# Nanobody mutations against an aphid DUF4806 protein

The binder, a 124-residue nanobody, covered a mixed surface on a DUF4806 domain-containing protein from Aphidinae: a helical stretch bearing glutamates and leucines, beside a loop bearing lysines.

Target sequence: MAQRMEIIESRLENIPSYDISNFNNNDSSLIDRDFNISLDNLIDLEIFEEKISGSKEFRTQLVNKLSYIGGKHVKAMVKRVMGKLFKDELLKDFSYTGKKGKKKFCSLGCTSVIFDAVKKQNKFQNSSQNEMEEIIKYVLAQAPFNLKRISDKNFSA

Starting nanobody: QVQLQESGGGLVQAGGSLRLSCAASGRTFSIRLMGWFRQAPGKEREFVAAIRLSGGLTYDADSVKGRFAISRDNAKNTVYLQMNSLKPEDTAVYYCAALKRILDYDDPDAVDYWGQGTQVTVSS

Computed backbone of the complex, before any changes:
């Protein structure tokens, strides 16, 4: 029996579920305040990904909640949605297509959720997928620099 | 342990079709993703396609996109690779793969269990 398999199963069983059952389509200000996924490690990401793939209801509620984040333009909305879903500690391990030994962000169910959430906004419903992808690439590329900036600040203090 | 048994390989003319099957048996409860890799003579094993067993999200290598389709039958613990519009370049040994994790699905080093392989030969 693979020891790694037992560890993964134990962590999946013991991790608290991300509960958005109180999600309300009309309630965007409360959603912004109370909505906190902020994934920071690969194990939690994998659990979240399995929940997205295993429940159409969960996926639909998640898309609705993220859609209410909104933004002035597509770039602003994509950045805000990425910030609500992920911490830089996780994002540093990704590039969009998985180059240079990094994991593939484009392969995640979260990626399609982001696209659906943005397109659910009437003013963004015709947004190009390429445009959203370029914004995601930018956010991923910034993650290691954001962490280094924070680390340098803490070291100097 | 998990055993993977492939079937459905063979000889086919260019433009033809084949359907590969892979049945998983043993302690399959930890498997999250199944897929196919292939290895042509003198080349490294390369990713072909994969499917997540929960929800059925699929992944395809660019070289087979639009021509190959992966699917699953969870009741039988079996995945299928429908291969259409076959080209001589598709000639290879095709290996079933099973993974306990969903990330790194296209990295042969991340595969937890391999099948023995089935030969696919596409004649011109």

The binder's CDR3 reached from target L42, E46 and E49 across to target K103 and K104. CDR2 met target E49, E50, S53 and S107, and binder R32 in CDR1 lay against target E50. Numbering is sequential along each chain and follows no antibody scheme. Nothing was tested at the bench, so all structures and effects on binding are computed predictions.

## Round 1: R27→Q

Binder R27, in CDR1, had no lasting contact with the target. The R27→Q variant was expected to bind about as well as the starting design, which remained the working design. The glutamine found no partner either, suggesting that the charge here mattered little.

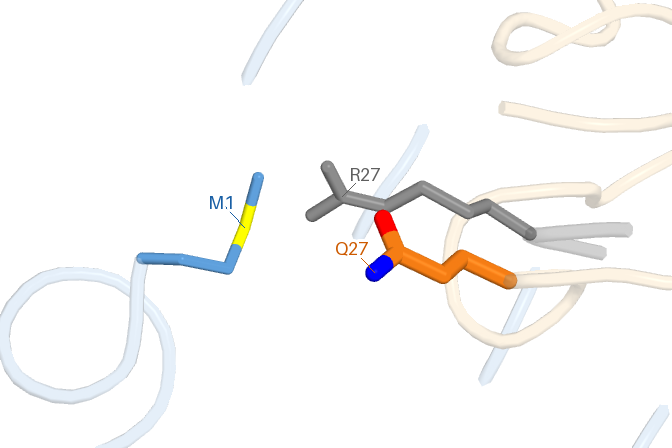
Binder R27→Q near target M1, with the old side chain gray, the new one orange and target residues blue. Only one of the repeated predictions is pictured each time, with dashes for its possible hydrogen bonds; a bond that most other predictions lack is treated as absent in the text.

## Round 2: R101→V

Binder R101, in CDR3, rested against target E46 and formed a salt bridge with it. Next to the working design, the R101→V variant was predicted to bind far worse. It could not be placed reliably on the target, probably because a short, uncharged valine cannot pair with the glutamate.

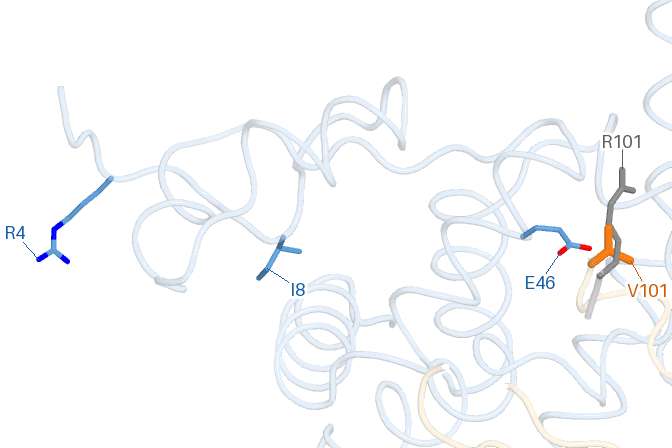
Binder R101→V with target R4, I8 and E46.

## Round 3: S30→V

Binder S30, in CDR1, did not consistently touch the target. For the S30→V variant, predicted binding strength stayed about level, and the serine was retained. Valine also made no stable contact, so its hydrophobic surface apparently went unused.

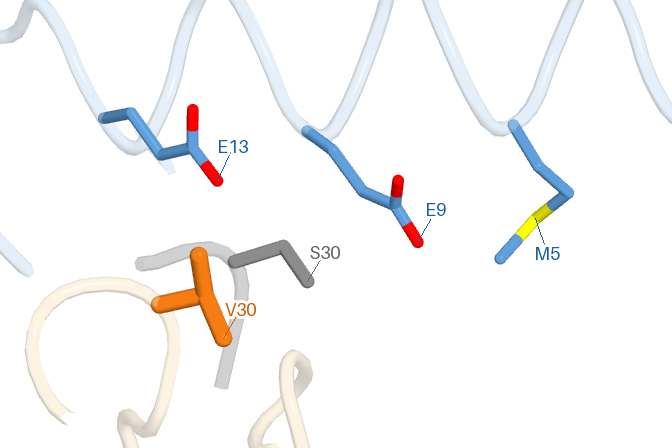
Binder S30→V with target M5, E9 and E13.

## Round 4: S54→I

Binder S54, in CDR2, hydrogen-bonded to target S53 through both backbone and side chain. The binder with S54→I was a stronger predicted hit and became the working design.

Isoleucine kept only the backbone bond. Target E50 exchanged its salt bridge with binder R52 for one with binder R32, and binder I102 lost contact with target E49. The gain may have come from this rearrangement, since the isoleucine's own contacts did not explain it.

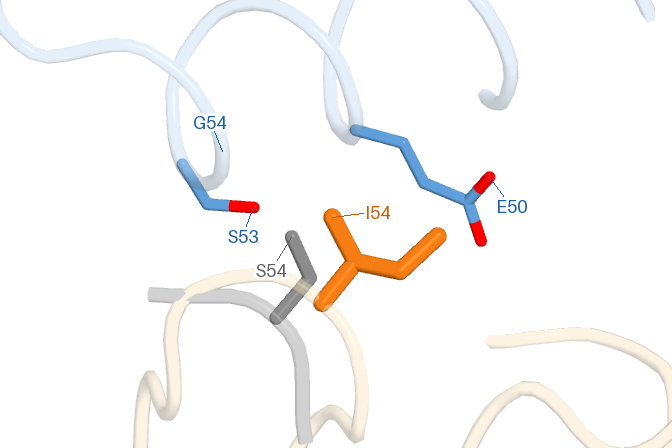
Binder S54→I with target E50, S53 and G54.

## Round 5: R101→N

Binder R101 still lay along target E46, paired with its charge. Relative to the working design, R101→N made the nanobody a poorer predicted binder and was dropped. Asparagine only grazed target R4 and E46. Like the valine result, this suggested that the position needed arginine's reach and positive charge, and that polarity alone was insufficient.

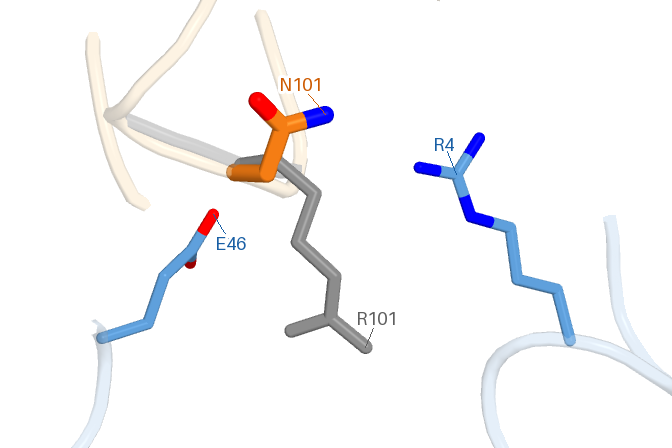
Binder R101→N with target R4 and E46, the old binder laid onto the new pose.

## Round 6: L103→F

Binder L103, in CDR3, sat among target L42, L45, E46 and K103. The binder bearing L103→F was predicted to stick better than the working design, and the mutation was carried forward.

Phenylalanine touched the same residues, and its larger ring probably filled this leucine-lined patch more fully. Nearby, binder I102 regained target E49 and binder Y105 settled against target K104, while binder R101 kept its salt bridge to target E46 but lost the close packing.

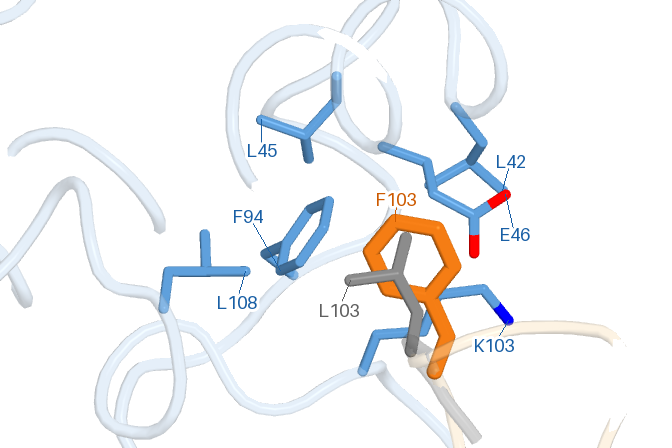
Binder L103→F with target L42, L45, E46, F94, K103 and L108.

## Round 7: G55→Q

Binder G55, in CDR2, lightly brushed target S53 and G54. The G55→Q variant was expected to bind far less tightly than the working design. No dependable binding arrangement emerged. Glycine fits tight spaces and allows unusual backbone angles, so glutamine may have crowded the target or strained the loop.

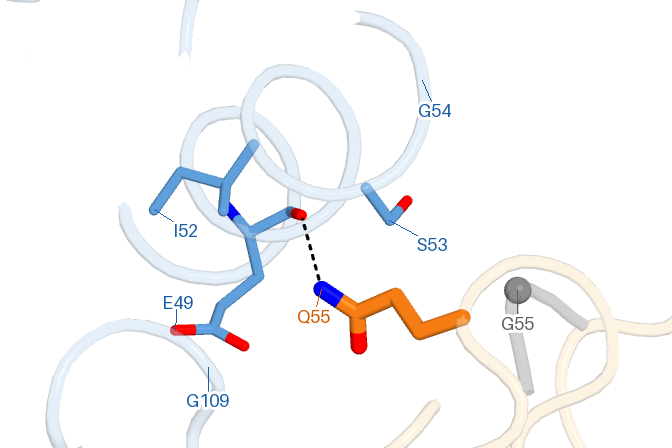
Binder G55→Q with target E49, I52, S53, G54 and G109.

## Round 8: I102→P

Binder I102, in CDR3, leaned on target E46 and E49, and its backbone hydrogen-bonded to that E46. Next to the working design, the I102→P variant bound far worse in the prediction. Its position on the target was uncertain. Proline lacks an amide hydrogen and restricts the backbone, so it likely removed the bond and distorted the loop.

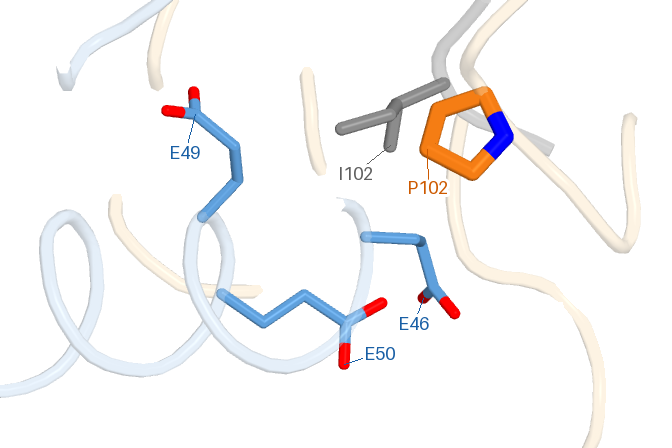
Binder I102→P with target E46, E49 and E50.

## Round 9: I54→R + I102→L

Binder I54 now lay against target E50 and kept its backbone bond to target S53, while binder I102 spanned target E46 and E49. For the I54→R + I102→L variant, computed binding strength shrank sharply, and neither mutation was kept.

The arginine touched target E50 and G54 but formed no salt bridge and lost the backbone bond, although binder R52 gained a hydrogen bond to target S53. The leucine preserved the contacts with target E46 but let go of E49. Either loss could have contributed.

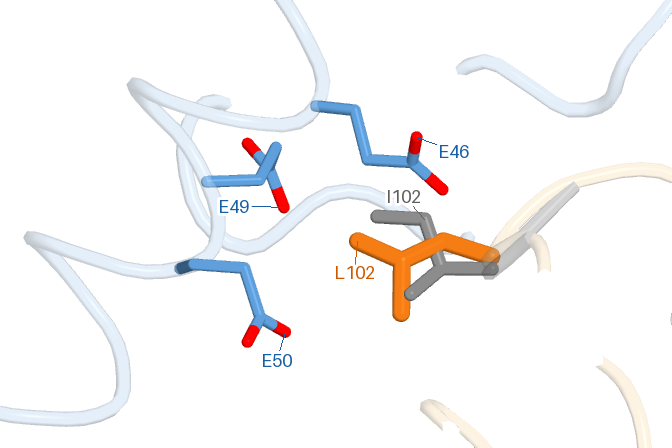
Binder I102→L with target E46, E49 and E50.

## Round 10: L33→T + L57→Y

Binder L33, in CDR1, had no regular target partner, and binder L57, in CDR2, only skimmed target S107 and G109. The binder with L33→T + L57→Y was a stronger predicted hit, and both mutations entered the working design.

The nanobody shifted on the target, with the tyrosine lying against target S53 and G109 and the threonine making no lasting contact. A broad ring plausibly suited the surface left open by these small residues, but neither mutation was tried alone, so the credit could not be divided.

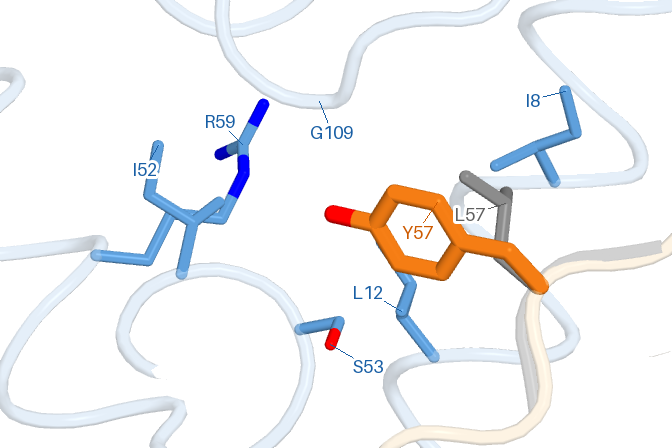
Binder L57→Y with target I8, L12, I52, S53, R59 and G109, the old binder laid onto the new pose.

## Round 11: L53→F + F103→Y

Binder L53, in CDR2, had no persistent target contact, whereas binder F103 nestled against target L42, L45, E46 and K103. Relative to the working design, L53→F + F103→Y made the nanobody a far poorer predicted binder. The modelled complex was too uncertain to read. Tyrosine's hydroxyl may have been costly to bury beside leucines, though an effect of L53→F could not be excluded.

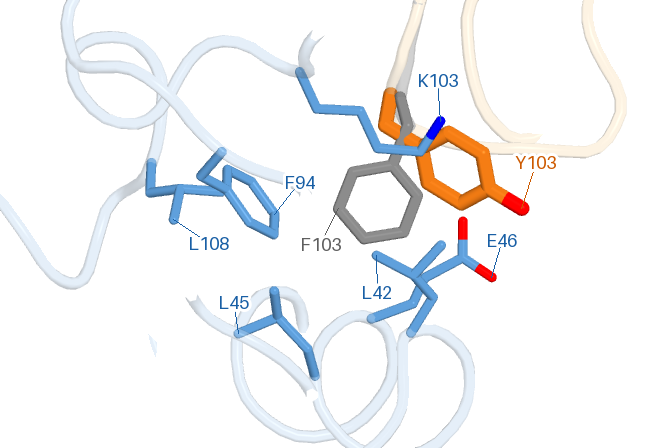
Binder F103→Y with target L42, L45, E46, F94, K103 and L108, the variant laid onto the earlier design's pose.

## Round 12: R52→T

Binder R52, in CDR2, lay against target E49, formed a salt bridge with it and hydrogen-bonded to the backbone of target S107. The binder bearing R52→T was predicted to stick far worse than the working design. It found no well-defined seat on the target. Short, neutral threonine presumably could not link these separate target segments.

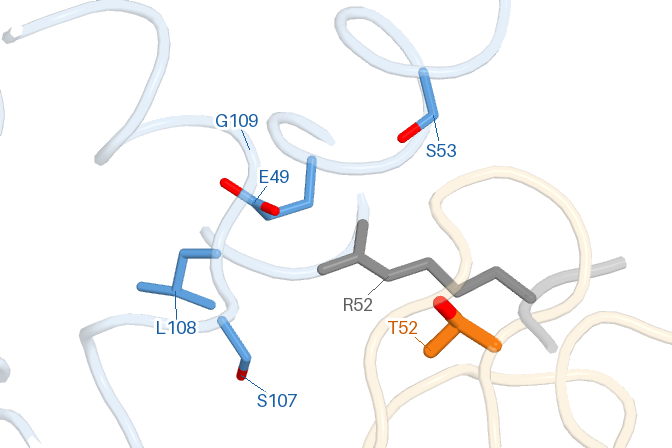
Binder R52→T with target E49, S53, S107, L108 and G109.

## Round 13: R52→Y

The same binder arginine, bridging target E49 and S107, was changed to tyrosine. The R52→Y variant was expected to bind much less tightly than the working design. Its placement was also unreliable. Tyrosine offers bulk and a hydrogen-bond donor, so the missing features were probably arginine's charge and flexible reach.

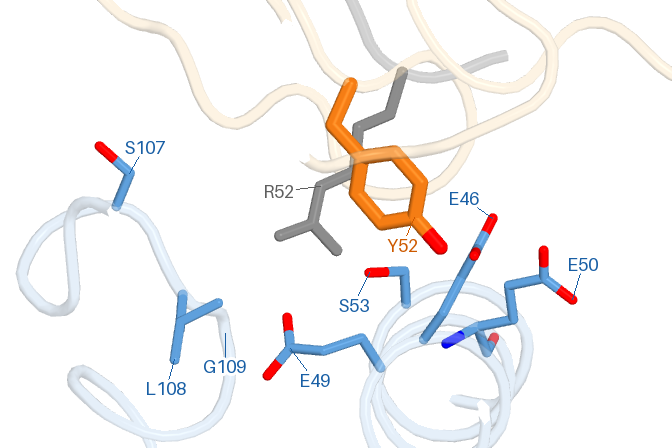
Binder R52→Y with target E46, E49, E50, S53, S107, L108 and G109.

## Round 14: Y59→L + F103→Y

Binder Y59, in CDR2, rested on target S107 and hydrogen-bonded to its backbone, while binder F103 occupied the patch around target L42 and L45. For the Y59→L + F103→Y variant, predicted binding strength fell steeply.

No trustworthy complex resulted. Leucine cannot supply the hydroxyl bond to target S107, and the new tyrosine may have been too polar for its site. F103→Y was shared with round 11, which cast suspicion on it without isolating its effect.

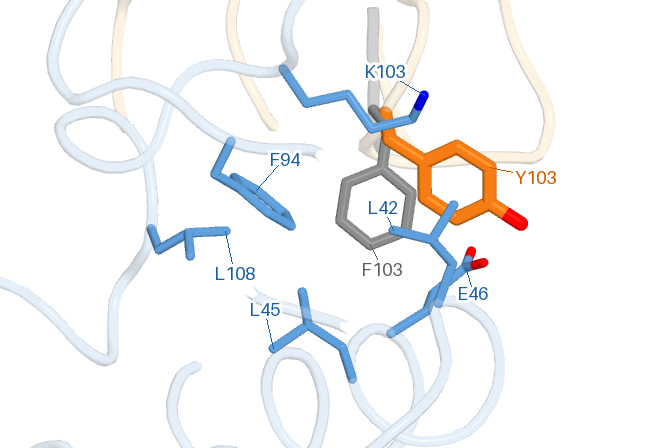
Binder F103→Y with target L42, L45, E46, F94, K103 and L108.

## Round 15: L53→W + Y57→H

In CDR2, binder L53 lacked a stable target partner and binder Y57 covered target S53 and G109. The binder with L53→W + Y57→H was a weaker predicted hit than the working design and was set aside.

Neither new residue held a target contact, and the nanobody moved. Binder I54 traded its backbone bond to target S53 for simple packing, while binder R52 gained a hydrogen bond to that serine. The smaller histidine ring may have fallen short of the surface, but the bulky tryptophan could also have disturbed the loop.

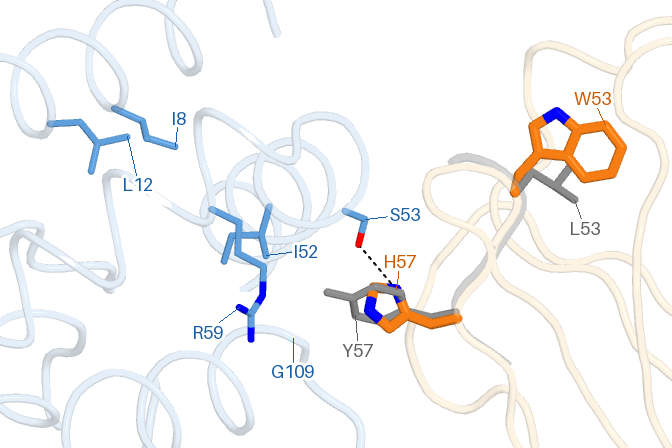
Binder L53→W + Y57→H with target I8, L12, I52, S53, R59 and G109.

## Round 16: R52→I + I54→V

Binder R52 linked target E49 and S107, and binder I54 engaged target E50 and S53. Relative to the working design, R52→I + I54→V gave a much poorer binder in the prediction. Its orientation on the target was unresolved. Judging from rounds 12 and 13, losing the arginine was probably enough, and valine's contribution remained unknown.

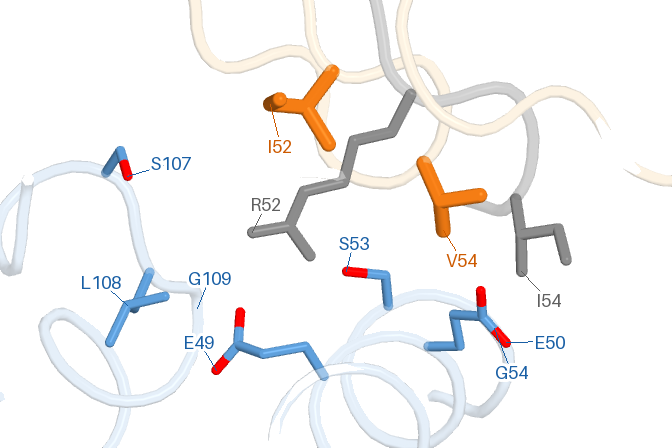
Binder R52→I + I54→V with target E49, E50, S53, G54, S107, L108 and G109.

## Round 17: G56→M

Binder G56, in CDR2, made no sustained contact with the target. The binder bearing G56→M was predicted to stick far worse than the working design. Methionine gained no stable contact, yet the nanobody shifted. Direct contacts did not explain the loss, although the loop may have needed glycine to keep its shape.

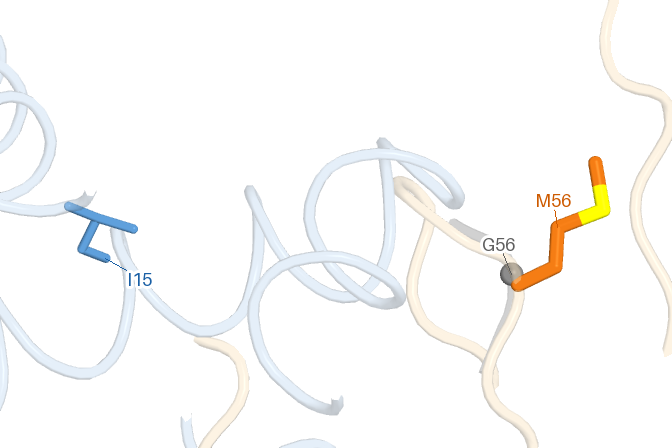
Binder G56→M near target I15.

## Final design: L33→T + S54→I + L57→Y + L103→F

The best design overall was the working design from round 10. It was predicted to bind far better than the starting nanobody, and its interface was modelled with confidence.

Final sequence: QVQLQESGGGLVQAGGSLRLSCAASGRTFSIRTMGWFRQAPGKEREFVAAIRLIGGYTYDADSVKGRFAISRDNAKNTVYLQMNSLKPEDTAVYYCAALKRIFDYDDPDAVDYWGQGTQVTVSS

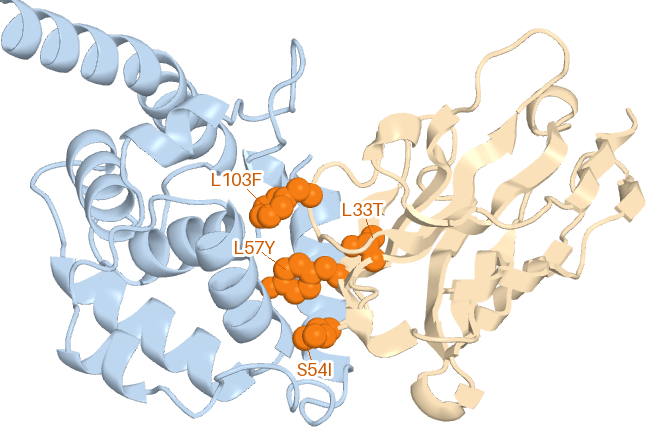
The whole final complex, with the target pale blue, the binder pale orange and the side chains that differ from the start as orange spheres.

## What this target wants from a binder

The predictions favored complementary charges across the site. Binder R32, R52 and R101 paired with target E50, E49 and E46, respectively, and binder D104 and D106 with target K103 and K104. Of these, only binder R52 and R101 were mutated, and every neutral replacement lowered predicted binding.

In CDR3, they favored a nonpolar aromatic ring at binder 103, against target L42 and L45, and isoleucine at binder 102, with its backbone free to bond to target E46. Binder Y105, never varied, covered target K104 and S107. In CDR2, they favored binder I54 beside target E50 and S53, binder Y59 bonded to target S107, and binder Y57 (introduced together with T33) over target S53 and G109.

The predictions argued against proline at binder 102, long side chains in place of binder G55 or G56 and, less certainly, tyrosine at binder 103. The mutations tried at binder 27 and 30 made little predicted difference.